# Shaping an antibody against a Streptomyces secreted protein

The target was a secreted protein from Streptomyces: MRAKIIHGLAAAAMLAVPLTAGTASAAAPAASRTIAAPQGCTHWYLYNKEGTTEGYICGYYATGWVRDDRADGRCPFTRFYTWDDEVVDGPLVGPKGTVKNFTVYAPNGGQFLGYASIKWASC

The starting binder was this antibody Fv: VH: EVQLLESGGGLVQPGGSLRLSCAASGLFSDWAIETWVRQAPGKGLEWVSGIRSVINMTYYADSVKGRFTISRDNSKNTLYLQMNSLRAEDTAVYYCAKKGSEGKKRRYWGQGTLVTVSS VL: DIQMTQSPSSLSASVGDRVTITCRSSQGIGKALAWYQQKPEKAPQSLIYAASNLQSGVPSRFSGSGSGTDFTLTISNLQPEDFATYYCQQRRSMPKTFGGGTKVEIK

This is the structural model for those sequences.
Amino acid sequence: MRAKIIHGLAAAAMLAVPLTAGTASAAAPAASRTIAAPQGCTHWYLYNKEGTTEGYICGYYATGWVRDDRADGRCPFTRFYTWDDEVVDGPLVGPKGTVKNFTVYAPNGGQFLGYASIKWASC
Amino acid sequence: EVQLLESGGGLVQPGGSLRLSCAASGLFSDWAIETWVRQAPGKGLEWVSGIRSVINMTYYADSVKGRFTISRDNSKNTLYLQMNSLRAEDTAVYYCAKKGSEGKKRRYWGQGTLVTVSS
Amino acid sequence: DIQMTQSPSSLSASVGDRVTITCRSSQGIGKALAWYQQKPEKAPQSLIYAASNLQSGVPSRFSGSGSGTDFTLTISNLQPEDFATYYCQQRRSMPKTFGGGTKVEIK
């Protein structure tokens, strides 16, 4: 199963996982209530066999967490992409049950796409 | 060794259609944007269209929006540009460009294919 | 759309000269600017990415600078193979627009 991404706009197909509800101080359309992201940010929630990752992509930075879900010598990490087609990887995490919080920045004054992937590498 | 080869150009009358192909050999990025860029005779480069197939997003210059469609056939590792309702100002050499992978992370360009739209 | 204004449109120079080409964007693009070299009857080739980073195999006499809206390509000690047309391209947002080009001709 491919990683799932939840966007603040309905731009991509979503295979949503845990529902996150936001409370708005003003009336918001019902379709926009699934996840309340900080202004200018896109929410992600992704998983595969190796791990789970969640956070927000906020233009020139992305911040969130990644958890190792399997004791098999494979450590998950989150991969981010820029409009200029650069890749930025978050930290590898392991062993099973370990969670790492992270913040990564788009290089060269660039901005992240509202898209992330979950990957793994041997560790 | 990585290579891009465009094909499908030719002479067509105004209002006609052509489909351009860009066949890729070698290892290219599966996530970077794949693009078409054109150059009218004696003129500068013009960005035409792009696709990010991993997120199924397509992009078009205003001059071609609604007339051109970019697509990809992953089984053939081939990028396409369907050009409909062609106009004289679409006359150009059309290049595809893709980012390489595995230590070949520059953008590679094909040799181009000429499209001539005239009556 | 972000418009890219490139100047001059052409210049004449001699071997050994130092030439400077400018590119201005209509909006801030950080360092998301590429430079390309194109020789007659050939496809463009990547020269500089991210405003100042030389592509592999590009001679060190080429340099790029700038961020935000104002960018410069400099060729020091111009060589015969450097007579070509140069384009900038913003890569911050779609469409990834090009500058109008600068033709560098032998004097």

None of these binders was made or tested, so every structure and outcome is a prediction.

## Around the target's D84 and D85

The first step combined light K31L, R91Q and R92T (numbered sequentially along each chain), and presumably left binding on par with the incumbent, the best design so far. Light Q91 gave up salt bridges to target D84 and D85, and light T92 lost a hydrogen bond to target Q111. A new bridge from light K96 to target D85 may have compensated. The starting design stayed.

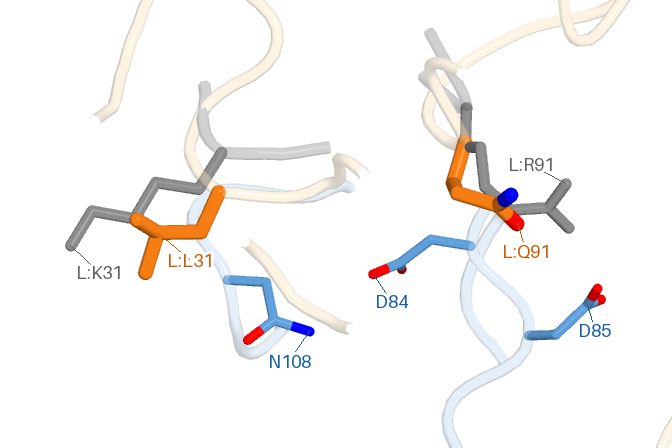
Light R91Q and K31L near target D84, D85 and N108, with old side chains gray, new ones orange and target residues blue. Only one of the repeated predictions is pictured each time, with dashes for its possible hydrogen bonds; only those that persist from model to model count as bonds in the text.

With heavy I55V, K99R and R107K, the antibody was predicted to bind worse. The first two mutations preserved their contacts, but heavy K107 lost the arginine's salt bridges to target D84 and D85. Positive charge alone was apparently no substitute for arginine's reach and broad, forked tip.

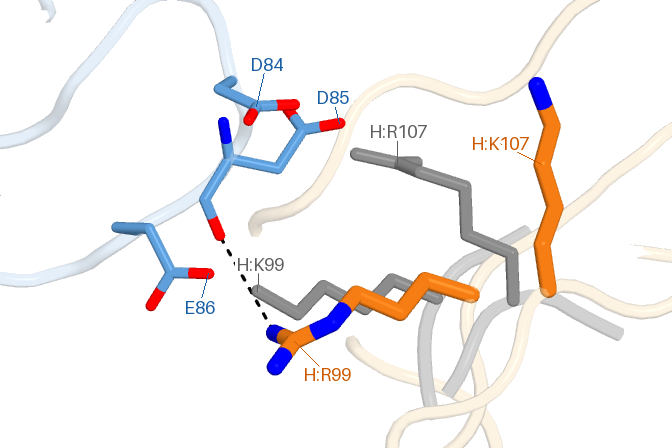
Heavy K99R and R107K beside target D84, D85 and E86.

For heavy A32R, the computed verdict was destabilizing for binding. Alanine had rested against target D85, whereas arginine only grazed the surface, and neighboring heavy W31 lost its packing against target Y81, D85 and E86. The longer side chain probably crowded this patch.

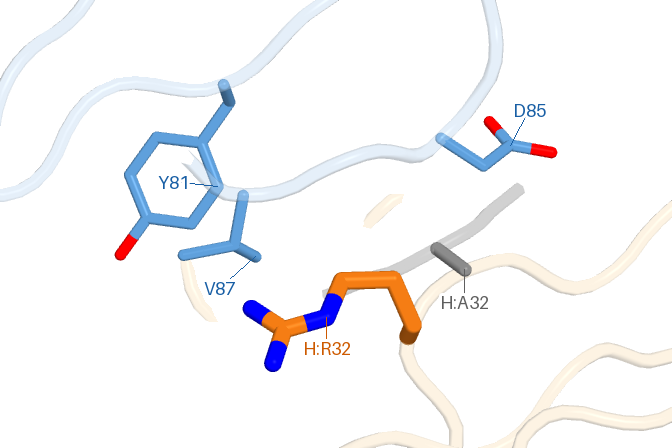
Heavy A32R with target Y81, D85 and V87.

The complex bearing heavy A32T and light K96F was likely far looser than the incumbent's. Heavy T32 lost contact with target D85, and light F96 could lie against target W83 but not hydrogen-bond to its backbone as lysine had. The antibody shifted, and light R91 lost its bridge to target D85. Either mutation could have been responsible.

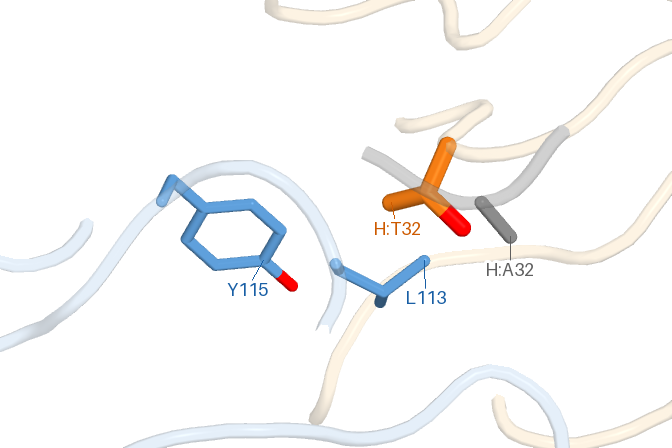
Heavy A32T with target L113 and Y115, the old binder overlaid on the new pose.

Light I29Y presumably made no real difference to binding and was not kept. Neither side chain at this CDR-L1 position held a steady contact with the target.

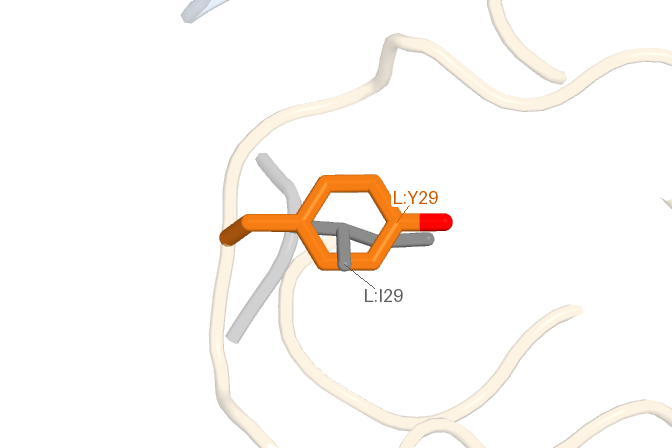
Light I29Y, with no target residue near enough to draw.

Given heavy A32R and R107Y together, the antibody was expected to bind worse. Heavy Y107 offered a hydrogen bond to target D85 in place of salt bridges to both aspartates. Heavy R32 settled against target Y81 and V87 in a shifted pose, and heavy W31 again lost much of its packing. New salt bridges elsewhere apparently did not cover the cost.

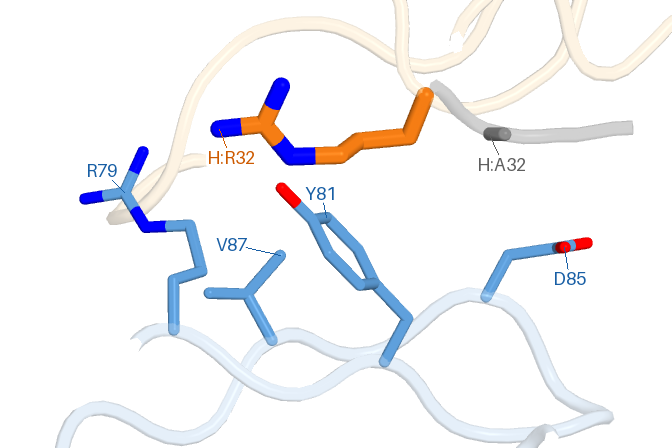
Heavy A32R among target R79, Y81, D85 and V87.

## The Y81 patch and the Q111 loop

Pairing heavy W31F with light R92F was predicted to stabilize binding, and this design became the incumbent. The smaller heavy-chain ring kept target Y81 but exchanged target D85, E86 and V87 for the more hydrophobic L113 and Y115. Light F92 replaced a hydrogen bond to target Q111 with packing against G110 and Q111. Either ring, or both, could explain the gain.

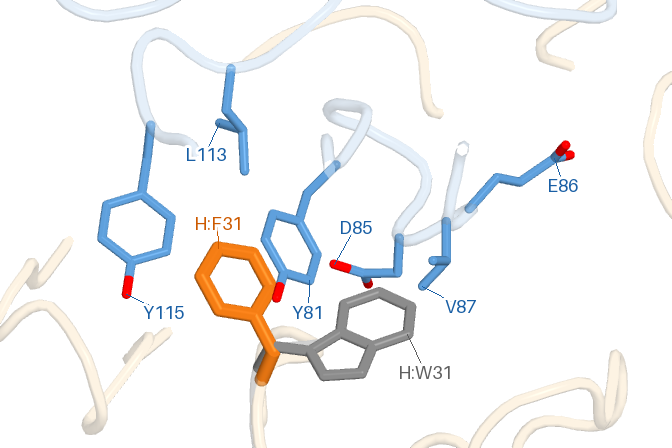
Heavy W31F with target Y81, D85, E86, V87, L113 and Y115.

With heavy S53W, heavy E102I and light F92Y, the complex was likely about as tight as before, and the incumbent stayed. Heavy 53 still had no steady contact, and heavy 102 only brushed the target. Light Y92 kept the ring's packing and added a hydrogen bond to target Q111, to no evident net benefit.

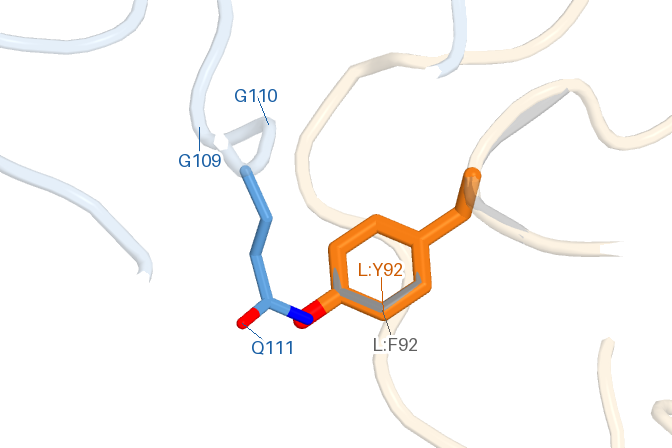
Light F92Y by target G109, G110 and Q111, the old binder overlaid on the new pose.

Heavy R52P presumably made a superior binder, and it was carried forward. In CDR-H2, proline gave up a salt bridge to target D85 and a hydrogen bond to the target's W83 backbone, retaining only the packing against L113. Meanwhile, heavy F31 left target Y115 and gained D85, E86 and V87. Removing the long arginine may have let that ring seat more fully, and exposed salt bridges often contribute little because water competes for both partners.

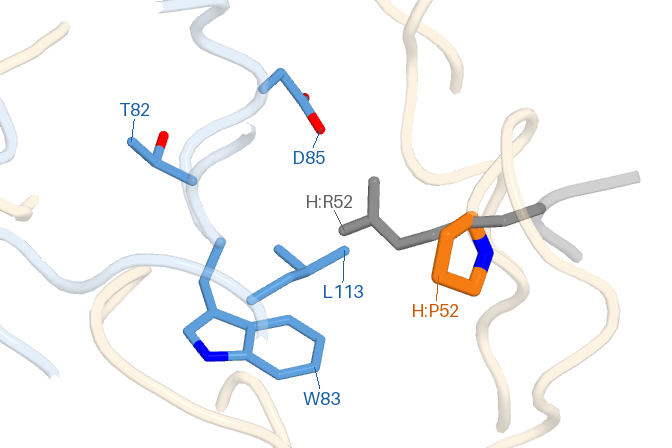
Heavy R52P near target T82, W83, D85 and L113.

With heavy P52R and E102R, the antibody was modelled to bind worse. Heavy R52 recovered its polar contacts, and heavy R102 reached target D89 for a salt bridge, though close to the like charge of target R79. However, heavy F31, I33 and V54 lost packing against target E86, W83 and Y81, respectively. That again suggested a close fit mattered more here than extra charge pairs.

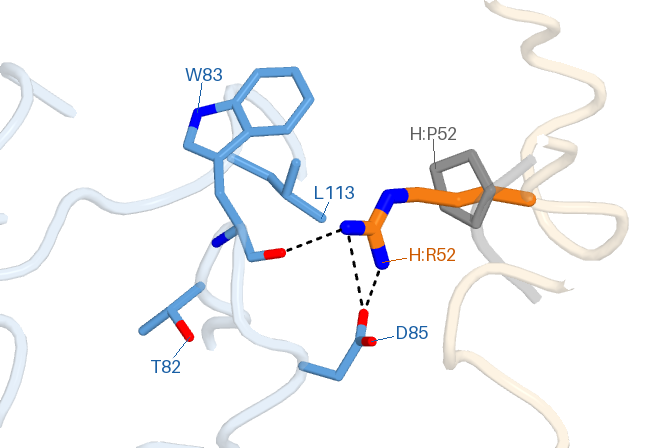
Heavy P52R near target T82, W83, D85 and L113.

The predicted verdict on light I29N with F92Y was neutral, so neither was kept. Light 29 only skimmed target G109 before and after. Light Y92 lost target Y60 but retained the packing against G110 and Q111, suggesting that either ring suited this loop.

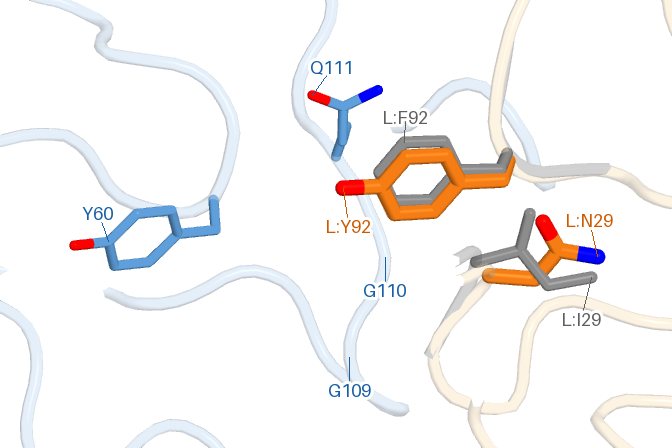
Light F92Y and I29N with target Y60, G109, G110 and Q111.

## The W83 loop and its flanks

The complex carrying heavy I33L was likely looser than the incumbent's. The backbone hydrogen bond to target D85 survived, but leucine lost isoleucine's packing against target W83, and heavy F31 slipped off target E86 and V87. Since these side chains are isomers, the position of the branch probably mattered.

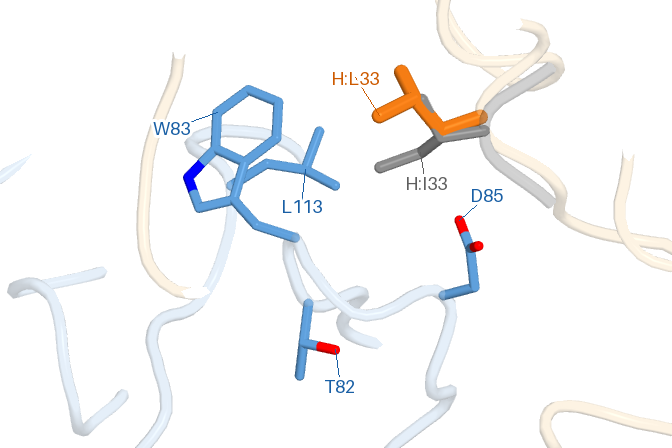
Heavy I33L beside target T82, W83, D85 and L113.

Heavy V54N, heavy R107Y and light A32L presumably left the binder level with the incumbent, which stayed. Heavy N54 largely let go of target Y81 and Y115, while heavy Y107 traded its salt bridges for packing and a hydrogen bond with target D85. Light L32 gained packing against target D84 and G110, perhaps offsetting those losses.

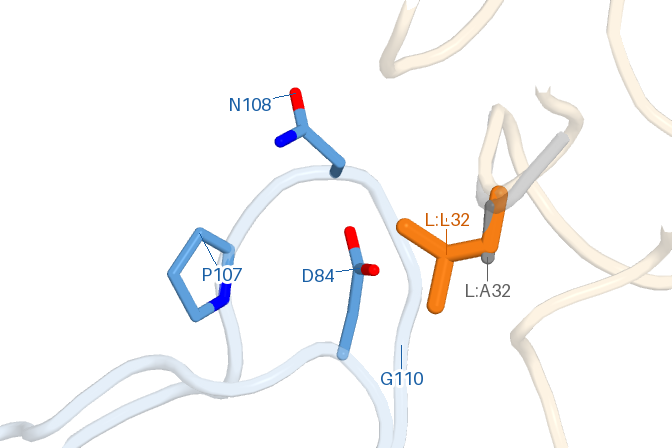
Light A32L with target D84, P107, N108 and G110, the old binder overlaid on the new pose.

## The strands carrying Y81 and V87

With heavy F31A and I55F, the antibody was expected to bind about equally well, and the pair was not adopted. Heavy A31 lost target Y81, V87 and L113, while heavy F55 extended from target Y115 to Y81 and A116. A ring arriving from CDR-H2 may have made up for the one removed from CDR-H1.

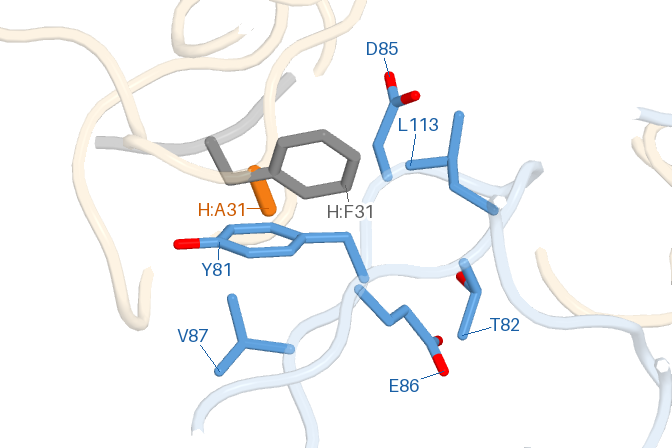
Heavy F31A with target Y81, T82, D85, E86, V87 and L113.

Heavy F31Y, heavy E102R and light A32T together were computed to stabilize binding, and all three entered the incumbent. Heavy Y31 kept the phenylalanine's contacts and added packing against target T82 and a hydrogen bond to its backbone, a natural use of tyrosine's hydroxyl. Light T32 rested against target N108, which alanine had only grazed. Heavy R102 sat near the positive target R79, which offered no obvious benefit. No step separated their contributions.

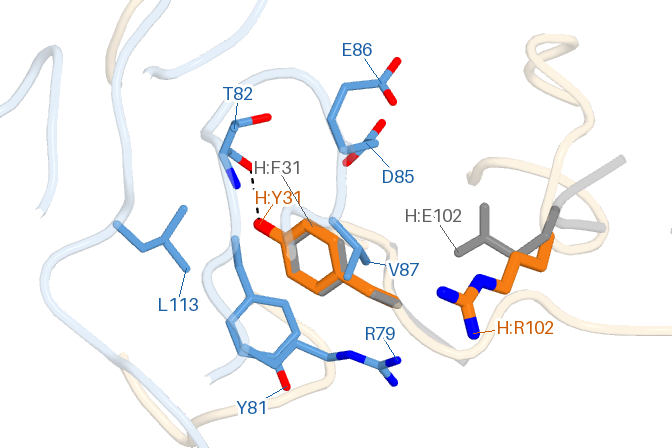
Heavy F31Y and E102R with target residues including R79, Y81, T82 and V87.

With heavy Y31R, the complex was likely looser. Arginine still lay against target Y81 and V87, but lost the rest of the tyrosine's packing and the hydrogen bond to target T82. Repulsion from nearby target R79 may have added to the cost.

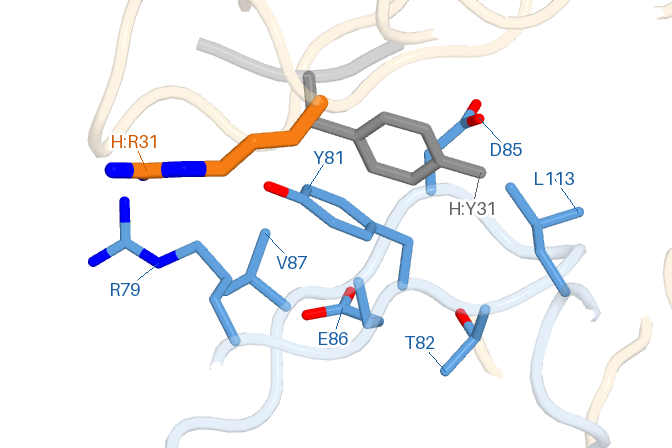
Heavy Y31R with target residues including R79, Y81, T82 and V87.

Heavy Y31R, light K31N and light F92Q presumably made the binder far inferior to the incumbent. Heavy R31 held only target V87. Light Q92 lost packing against target Y60 and G110 and the backbone hydrogen bond to Q111, although it gained a bond to the target's G109 backbone. Light N31 preserved the contacts with target N108, so losing both aromatic rings seemed the likeliest explanation.

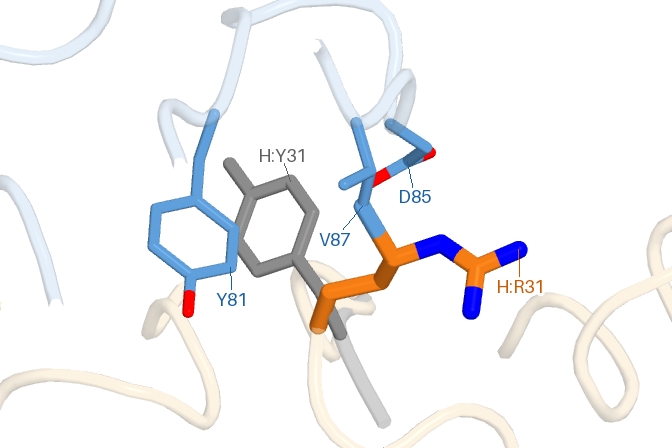
Heavy Y31R by target Y81, D85 and V87, the old binder overlaid on the new pose.

## The whole interface

The best design carried heavy W31Y, R52P and E102R with light A32T and R92F. Its interface was modelled with confidence, and it was predicted to bind far better than the starting antibody.

Its sequence was: VH: EVQLLESGGGLVQPGGSLRLSCAASGLFSDYAIETWVRQAPGKGLEWVSGIPSVINMTYYADSVKGRFTISRDNSKNTLYLQMNSLRAEDTAVYYCAKKGSRGKKRRYWGQGTLVTVSS VL: DIQMTQSPSSLSASVGDRVTITCRSSQGIGKTLAWYQQKPEKAPQSLIYAASNLQSGVPSRFSGSGSGTDFTLTISNLQPEDFATYYCQQRFSMPKTFGGGTKVEIK

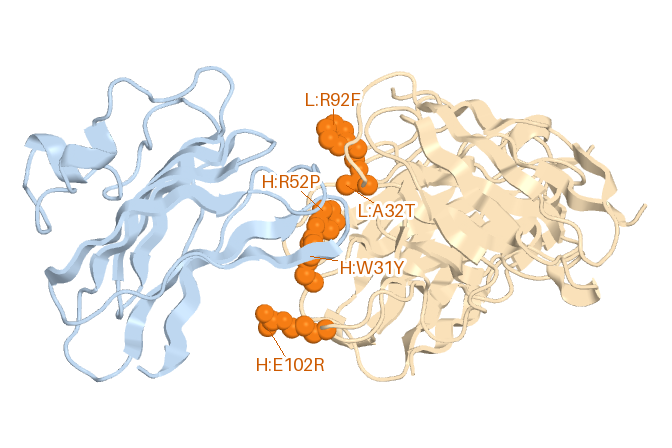
The final complex, with the target pale blue, the binder pale orange and side chains that differ from the start as orange spheres.

The predictions favored aromatic rings on two patches: tyrosine at heavy 31, against target Y81, T82, V87 and L113, and phenylalanine or tyrosine at light 92, against target G110 and Q111. Around the first ring, they preferred a small alanine at heavy 32, isoleucine at heavy 33 against target W83, and a compact proline at heavy 52.

At the target's acidic D84 and D85, the favored design kept arginines at heavy 107 and light 91, although each could be replaced in some combinations without a net predicted loss. Lysines at heavy 99 and light 96 hydrogen-bonded to the target's backbone. Light 31 bonded to target N108 through its own backbone and kept that contact with every side chain tried.

The predictions argued against arginine at heavy 31, 32 or 52, despite the acidic residues nearby, and against leucine at heavy 33. They most strongly disfavored combining heavy A32T with light K96F, and the combination that swapped both aromatic rings for polar side chains.